# Minibinder design review: an LprI-like target

The target was a lysozyme inhibitor LprI-like N-terminal domain-containing protein from Alphaproteobacteria.

Target sequence: MRGLLVAALILPWPAMAQNLVFDIAPVETCLATGGGQMCPGLAAEACINATSDGYTTVGMGACTDYERAVWDRWLNEEYQALMIKLKAQDAEAMSYAPKQADALREMQRAWIGFRDAKCAYVASQWGGGTGAGPASVSCHLHETASQLFYLQSSQFGE

Starting binder: DFDDLSSDDKFMLMLMRLMLKAIKKLDKKSDDDDDDDDDGDDRKKLKTLMKLFPKYFREHPGASFEEAMDAVLEAYSEMQAQ

Backbone model:
């Protein structure tokens, strides 16, 4: 299990998903205009503002989880595309060259462990209150977006 | 840009921005500066919220998120009335 799978364990939020006004467009527009690292979170915030019960724990968590899932899908797509490209490069490399695909896999595995530990630490600071769930989901969202940006820019000559 | 108040708790930062918008809606019913979004004033309001919110959780370690939200917004409103 590569850990690029969606963290389905956070799905208790969707109990009110049908009432949400979620659209990824604020993130997509921000990225298209060069916003970079400022773009993660924008669709969750817009969803909270547009949803009639958005300021509740359930609303904030669900809106944030919807955007998190989009970043997770984008990261998985980028990782799979990069893995294919690196395997092809490895097949053409000299026999003594390190395997780039293996290094990517090991880095991503370590990153998943770090993400989970960091987000557990962030959530723990909420003292067991109902804000801990949304805080964990938001932490996952931003860590996933940052990792995607890194993968997109990590190759030489990109 | 408000990204450096707490680098690793983006939910707290998003929450503070949303509470700031709620506070601005409360002020707007009495005044004409409803479209003013001065970064300096917003930073002061965010700093106040960042002090009140963690303080509430330290004083009420079992509090729910909704309890903390309501209490902090009410406390902020009372500070403005004094």
């Amino acid at each position: 299990m590569r850990g690029l799978l969606v963290a389905a364990l956070i799905l208790p939020w969707p109990a009110m998903a049908q009432n949400l006004v979620f659209d990824i467009a604020p993130v997509e527009t921000c990225l298209a205009t060069g916003g970079g690292q400022m773009c993660p979170g924008l669709a969750a915030e817009a969803c909270i503002n547009a949803t009639s019960d958005g300021y509740t724990t359930v609303g904030m968590g669900a809106c944030t989880d919807y955007e998190r899932a989009v970043w997770d899908r984008w990261l998985n797509e980028e990782y799979q595309a990069l893995m294919i490209k690196l395997k092809a490069q490895d097949a053409e490399a000299m026999s003594y060259a390190p395997k780039q695909a293996d290094a990517l896999r090991e880095m991503q595995r370590a990153w998943i462990g770090f993400r989970d530990a960091k987000c557990a630490y962030v959530a723990s600071q909420w003292g067991g209150g109902t804000g801990a769930g949304p805080a964990s989901v938001s932490c996952h969202l931003h860590e996933t977006a940052s990792q995607l940006f890194y993968l997109q820019s990590s190759q030489f000559g990109e | 840009d408000f990204d450096d108040l707490s680098s690793d708790d983006k939910f707290m930062l998003m929450l503070m921005r949303l509470m700031l918008k709620a506070i601005k809606k409360l002020d707007k019913k009495s005044d004409d500066d409803d479209d003013d979004d001065d970064d300096g004033d917003d930073r002061k309001k965010l700093k106040t919220l960042m002090k009140l919110f963690p303080k509430y959780f330290r004083e009420h370690p079992g509090a729910s998120f909704e309890e903390a939200m309501d209490a902090v917004l009410e406390a902020y409103s009372e500070m403005q009335a004094q």

All structures, and the effects of all substitutions, were predicted by computation rather than measured.

## Round 1: p.Met12Ser/p.Met14Ile

The p.Met12Ser/p.Met14Ile pair was predicted to make a looser binder than the baseline, which was the starting design. Flexible methionines in binder helix 1 gave way to a small polar residue and a branched one. Neither design could be placed reliably on the target, so contacts offered no explanation.

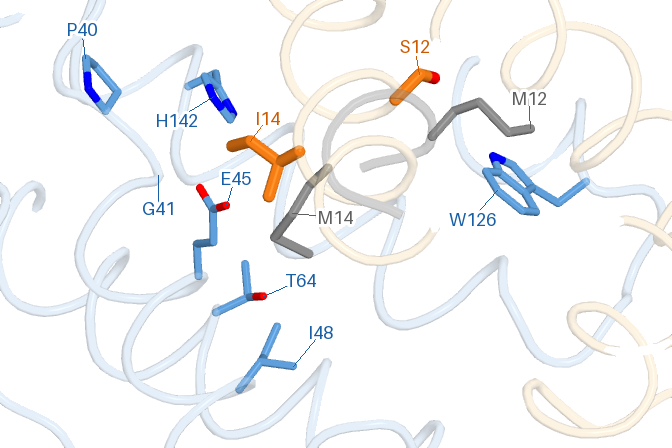
The p.Met12Ser/p.Met14Ile sites, with old side chains gray, new ones orange and target residues, including Glu45, Ile48 and Trp126, blue. Throughout, dashed lines are the polar contacts of just the one model drawn; the description keeps to bonds found in a majority of the models.

## Round 2: p.Asp1Glu/p.Arg17Thr

The p.Asp1Glu/p.Arg17Thr change seemed to hurt modelled binding. It lengthened the binder's N-terminal acid and removed a positive charge from helix 1. Threonine also suits helices less well than arginine, but the docking was too uncertain to reveal a cause.

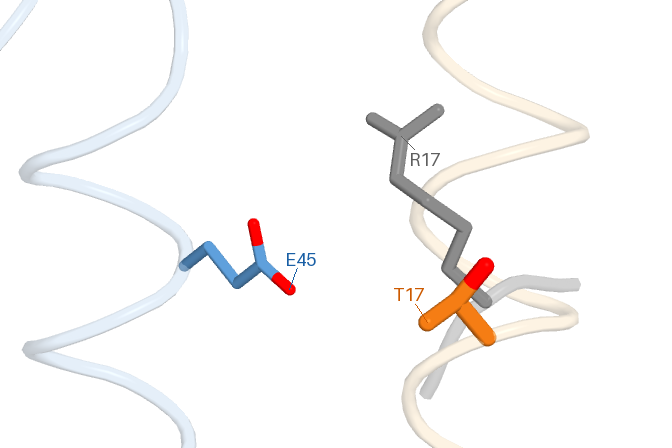
The p.Arg17Thr site with target Glu45.

## Round 3: p.Asp9Leu/p.Arg17Lys

With p.Asp9Leu/p.Arg17Lys, binding was expected to fall below the baseline. An acid in the loop before binder helix 1 became hydrophobic, while position 17 kept its charge but lost its guanidinium group. No dependable contacts emerged, and either substitution could have been responsible.

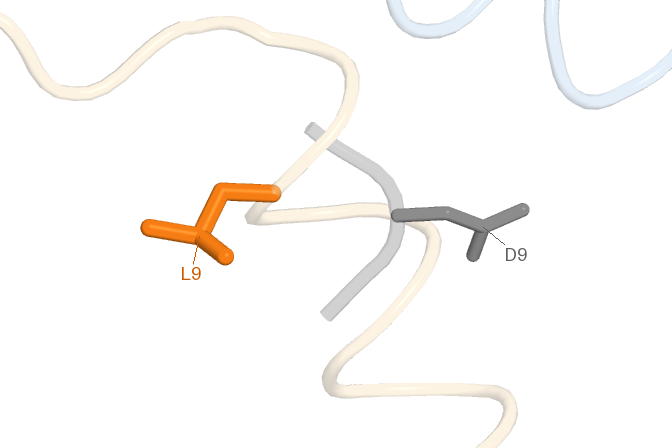
The p.Asp9Leu site, with the old binder laid onto the new pose.

## Round 4: p.Ser7Val

By prediction, p.Ser7Val was probably a neutral change, and it was not kept. Exchanging a hydroxyl side chain for a small hydrophobic one in the binder's opening loop left its placement unresolved.

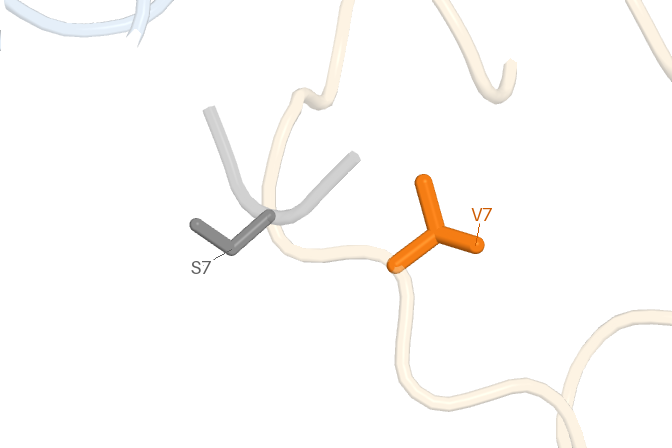
The p.Ser7Val site, with the old binder superposed on the new pose.

## Round 5: p.Phe65Asp

The p.Phe65Asp variant was computed to engage the target less strongly than the baseline. An aromatic ring in binder helix 3 became a short carboxylate. Lost hydrophobic surface or the cost of burying a charge may have mattered, though no trustworthy complex confirmed either.

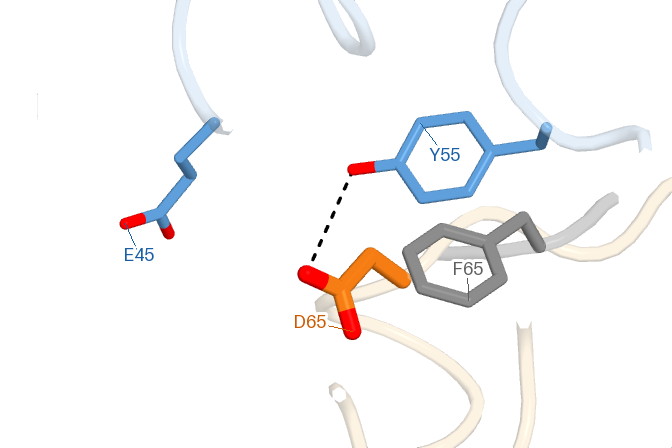
The p.Phe65Asp site with target Glu45 and Tyr55, the old binder overlaid on the new pose.

## Round 6: p.Phe65Trp/p.Glu66Gln

The p.Phe65Trp/p.Glu66Gln pair likely loosened predicted binding relative to the baseline. It enlarged the ring in binder helix 3 and neutralized the neighboring acid. The binding geometry remained unclear, and the effects of bulk and charge could not be separated.

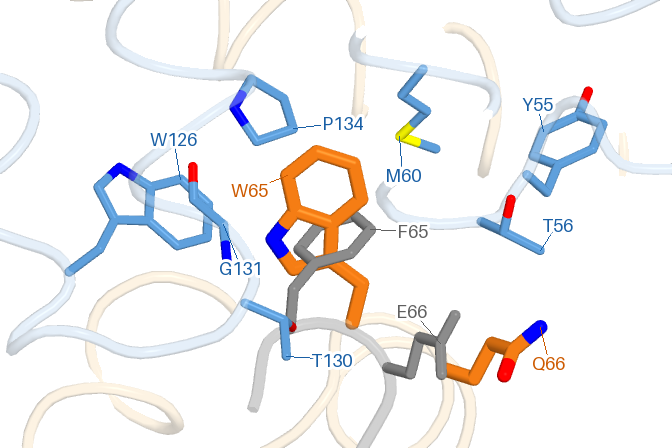
The p.Phe65Trp/p.Glu66Gln sites with target residues including Tyr55, Met60, Trp126 and Thr130.

## Round 7: p.Phe11Gln/p.Leu18Thr

The p.Phe11Gln/p.Leu18Thr change appeared to harm computed binding. Both substitutions made binder helix 1 more polar, possibly removing surface needed for packing, although there were no reliable contacts to compare.

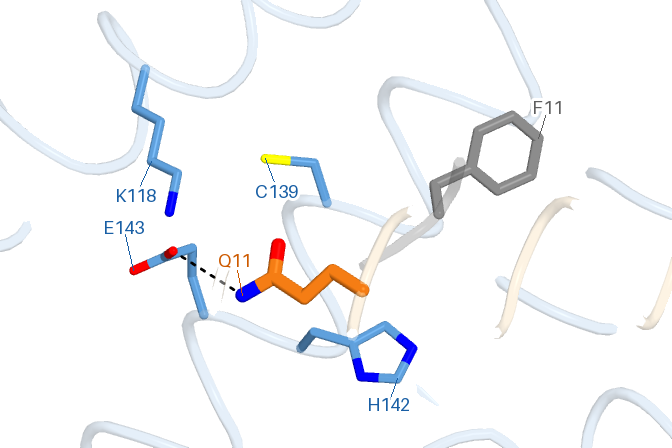
The p.Phe11Gln site with target Lys118, Cys139, His142 and Glu143, the old binder overlaid on the new pose.

## Round 8: p.Met12Gln/p.Leu18Asp

For p.Met12Gln/p.Leu18Asp, binding was expected to decrease relative to the baseline. Docking again stayed ambiguous. Together with rounds 1 and 7, this suggested that binder helix 1 needed its hydrophobic residues, without isolating position 12 or 18.

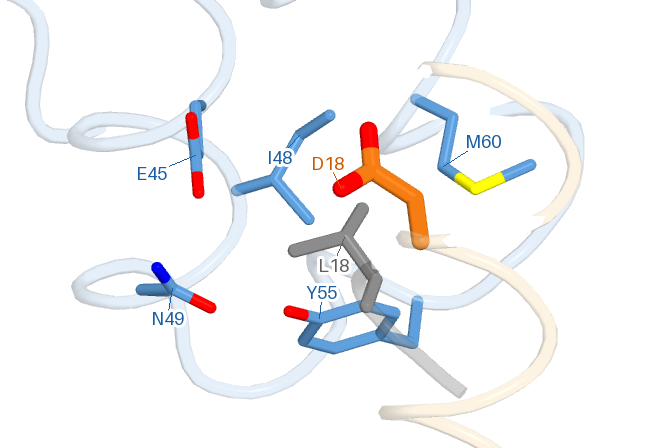
The p.Leu18Asp site with target Glu45, Ile48, Asn49, Tyr55 and Met60.

## Round 9: p.Phe11Asn

The prediction marked p.Phe11Asn as probably a worse binder. No settled interface explained it, but this time the loss belonged to a single position. Binder residue 11 apparently preferred a large nonpolar ring to an amide, consistent with the glutamine variant in round 7.

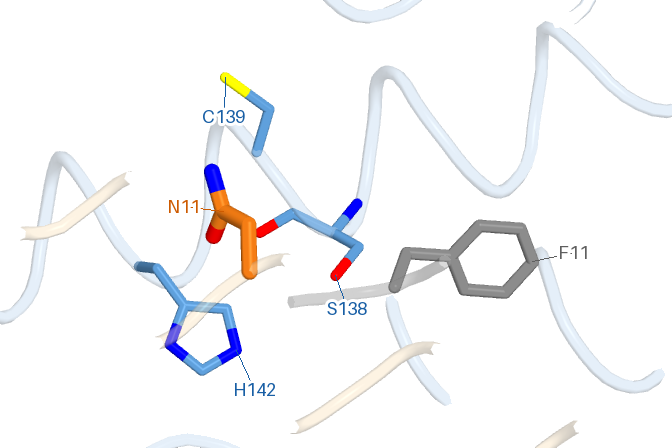
The p.Phe11Asn site with target Ser138, Cys139 and His142, the old binder overlaid on the new pose.

## Round 10: p.Asp1Glu

Alone, p.Asp1Glu was predicted to make the binder neither tighter nor looser. The terminal residue kept its charge, and the complex remained poorly defined. This pointed to p.Arg17Thr as the likelier liability in round 2.

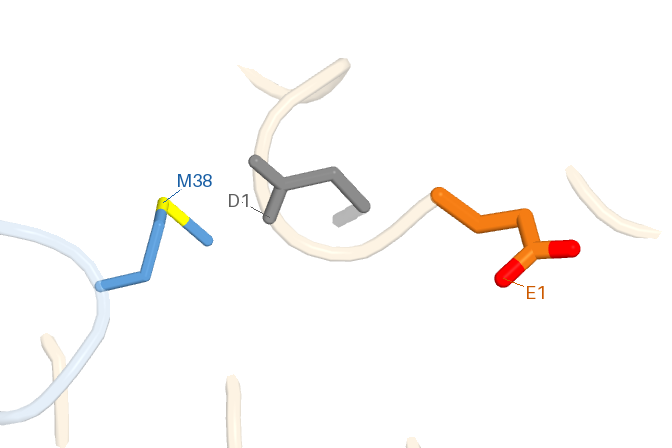
The p.Asp1Glu site with target Met38.

## Round 11: p.Asp9Met

The p.Asp9Met change seemed to weaken modelled binding. As in round 3, a hydrophobic side chain replaced the binder's loop aspartate. Both results fitted a preference for a short polar or acidic group there, though neither variant supplied credible contacts.

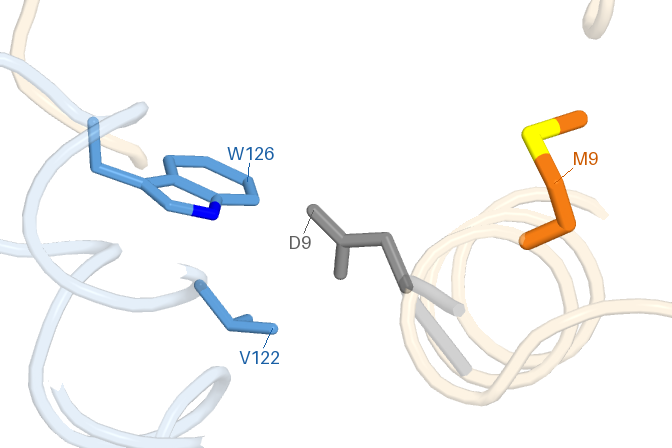
The p.Asp9Met site with target Val122 and Trp126.

## Round 12: p.Arg17Ala/p.Lys21Arg

The p.Arg17Ala/p.Lys21Arg change appeared to hurt predicted binding, so the starting design remained the baseline. Binder helix 1 lost a positive charge at 17 and retained one at 21, with its orientation still undetermined. Every variant lacking Arg17 had fared worse, although each carried another substitution.

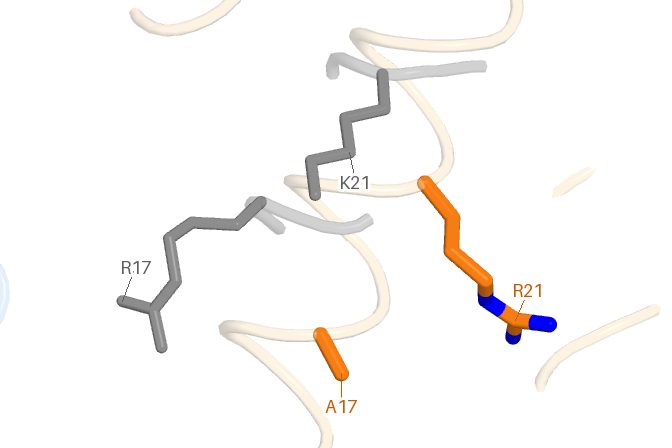
The p.Arg17Ala/p.Lys21Arg sites, with the old binder laid onto the new pose.

## Round 13: p.Ser7Val/p.Ser64Asp

With p.Ser7Val/p.Ser64Asp, binding was expected to increase, and both substitutions entered the baseline. The binder now adopted a defined position. Its Asp64, in the loop before helix 3, hydrogen-bonded to target Thr130, while its Val7 only grazed target Lys118 and Glu143.

Since p.Ser7Val alone had been neutral, Asp64 was the likelier contributor, although cooperation between them remained possible. Aspartate is a good hydrogen-bond acceptor and can also stabilize the start of a helix.

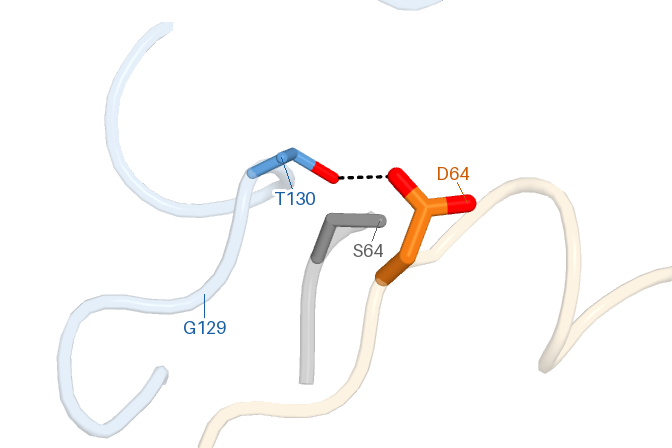
The p.Ser64Asp site with target Gly129 and Thr130.

## Round 14: p.Phe65Met

By prediction, p.Phe65Met probably gave a better binder, and it was carried forward. Binder Phe65 had rested against target Thr57, Met60, Trp126, Thr130 and Gly131. Methionine kept the packing with Thr57, Met60 and Gly131, along with the backbone hydrogen bond to Thr130.

Elsewhere, new hydrogen bonds joined binder Asp9 to target Trp126, the binder's Phe11 backbone to target Ser138, and binder Glu66 to target Thr57. A slimmer, flexible hydrophobe may have let the surrounding interface settle. That reading also fitted the poorer results with charged aspartate and with the pair containing bulky tryptophan.

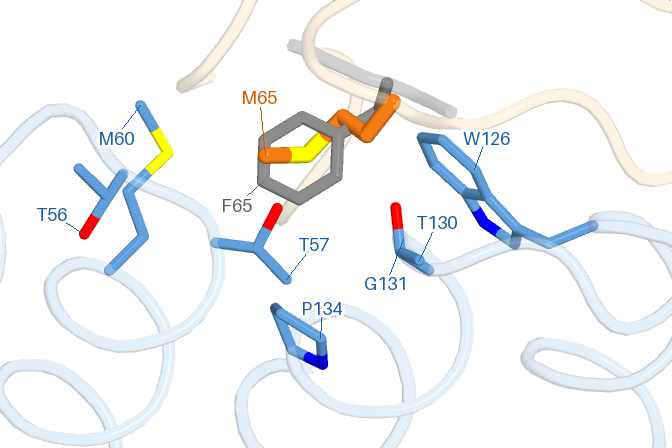
The p.Phe65Met site with target residues including Thr57, Met60, Trp126, Thr130 and Gly131.

## Round 15: p.Lys10Ser

The p.Lys10Ser variant was computed to engage the target more strongly, and became the baseline. In binder helix 1, Lys10 had simply leaned against target His142. Serine preserved that contact and added hydrogen bonds to His142 and to target Ser138, including its backbone. A short hydroxyl side chain plausibly fitted this polar patch better than a long cation.

Meanwhile, binder Leu18 traded packing against target Glu45 for Met60, and gained a backbone hydrogen bond to target Tyr55.

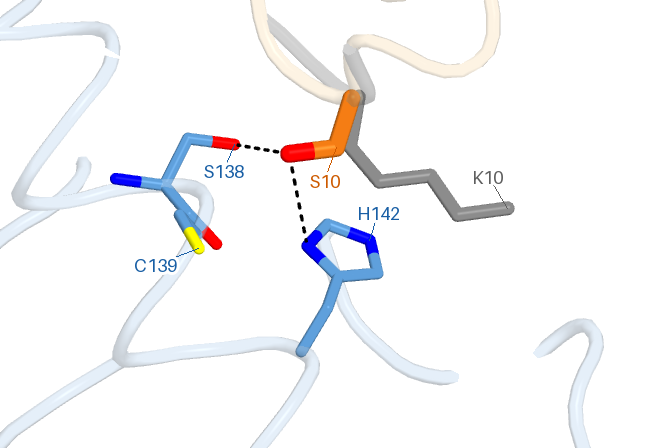
The p.Lys10Ser site with target Ser138, Cys139 and His142.

## Round 16: p.Phe2Pro/p.Gly62Asp

The p.Phe2Pro/p.Gly62Asp pair was predicted to make a tighter binder than the baseline, and was kept. Binder loop position 2 made no persistent target contact before or after. Binder Gly62, also in a loop, had formed a backbone-to-backbone hydrogen bond with target Trp126, whereas Asp62 merely brushed target Thr130.

Binder Phe53 regained packing against target Trp126, lost in the previous round, and binder Phe57 met target Gly129. The backbones of binder Pro61 and target Thr130 became hydrogen-bonded. However, binder Leu18 lost its packing with target Ile48 and Met60 and its hydrogen bond to Tyr55. Replacing glycine may have reshaped the loop favorably, but the new residues' own contacts did not explain the gain, and neither substitution was tested alone.

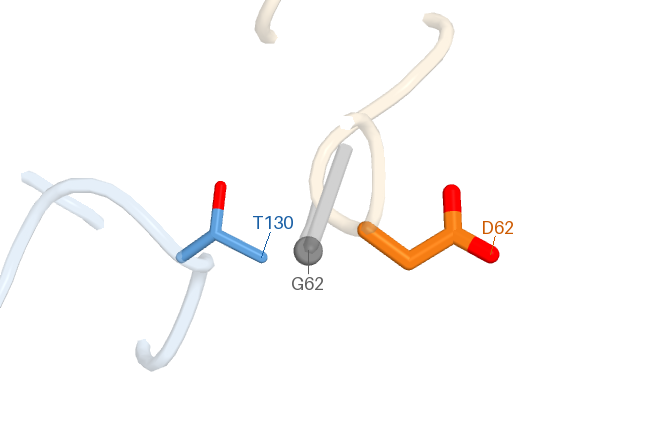
The p.Gly62Asp site with target Thr130, the old binder overlaid on the new pose.

## Final design: p.Phe2Pro/p.Ser7Val/p.Lys10Ser/p.Gly62Asp/p.Ser64Asp/p.Phe65Met

The round 16 design was the best overall, with far better predicted binding than the start and a confidently modelled interface.

Final binder: DPDDLSVDDSFMLMLMRLMLKAIKKLDKKSDDDDDDDDDGDDRKKLKTLMKLFPKYFREHPDADMEEAMDAVLEAYSEMQAQ

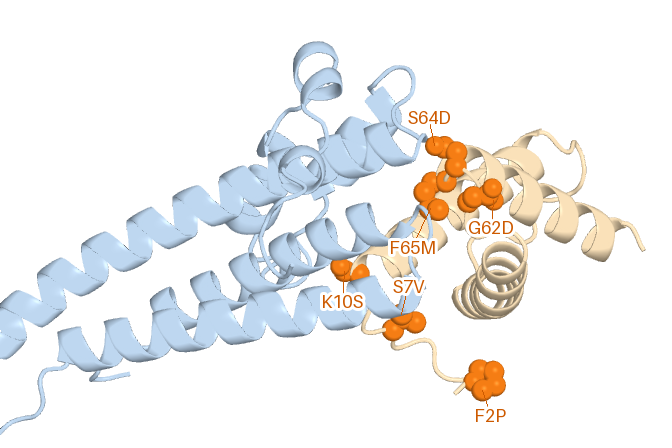
The whole final complex, with the target pale blue, the binder pale orange and side chains differing from the start as orange spheres.

## What the predictions favored

The predictions favored a hydrophobic face on binder helix 1. In the final complex, its Phe11 lay against target Met60, Trp126, Pro134 and Ala135. Binder Met12 met target Trp126, Met14 met target Glu45 and Ile48, Leu15 met target Met60, and Leu18 met target Tyr55. From the other binder helices, Phe53 and Phe57 added aromatic packing against target Trp126, and Met69 contacted target Tyr55 and Met60.

Polar partners complemented this packing. Short side chains suited binder positions 9 and 10, where aspartate hydrogen-bonded to target Trp126 and serine to target Ser138. The binder's long, basic Arg17 and Lys21 formed salt bridges with target Glu45.

Around the start of binder helix 3, the favored combination was aspartate at 64 and flexible, nonpolar methionine at 65. Asp64 ended up hydrogen-bonded to target Thr57, while the backbones of binder Pro61 and Ala63 held target Thr130. Binder Met65 packed against target Thr57, Met60, Thr130 and Gly131.

The clearest binder changes to avoid were a small amide at 11, a hydrophobe at 9 and an acid at 65. Paired substitutions also argued, less directly, against polar residues at 12 and 18, extra bulk at 65 and replacing Arg17.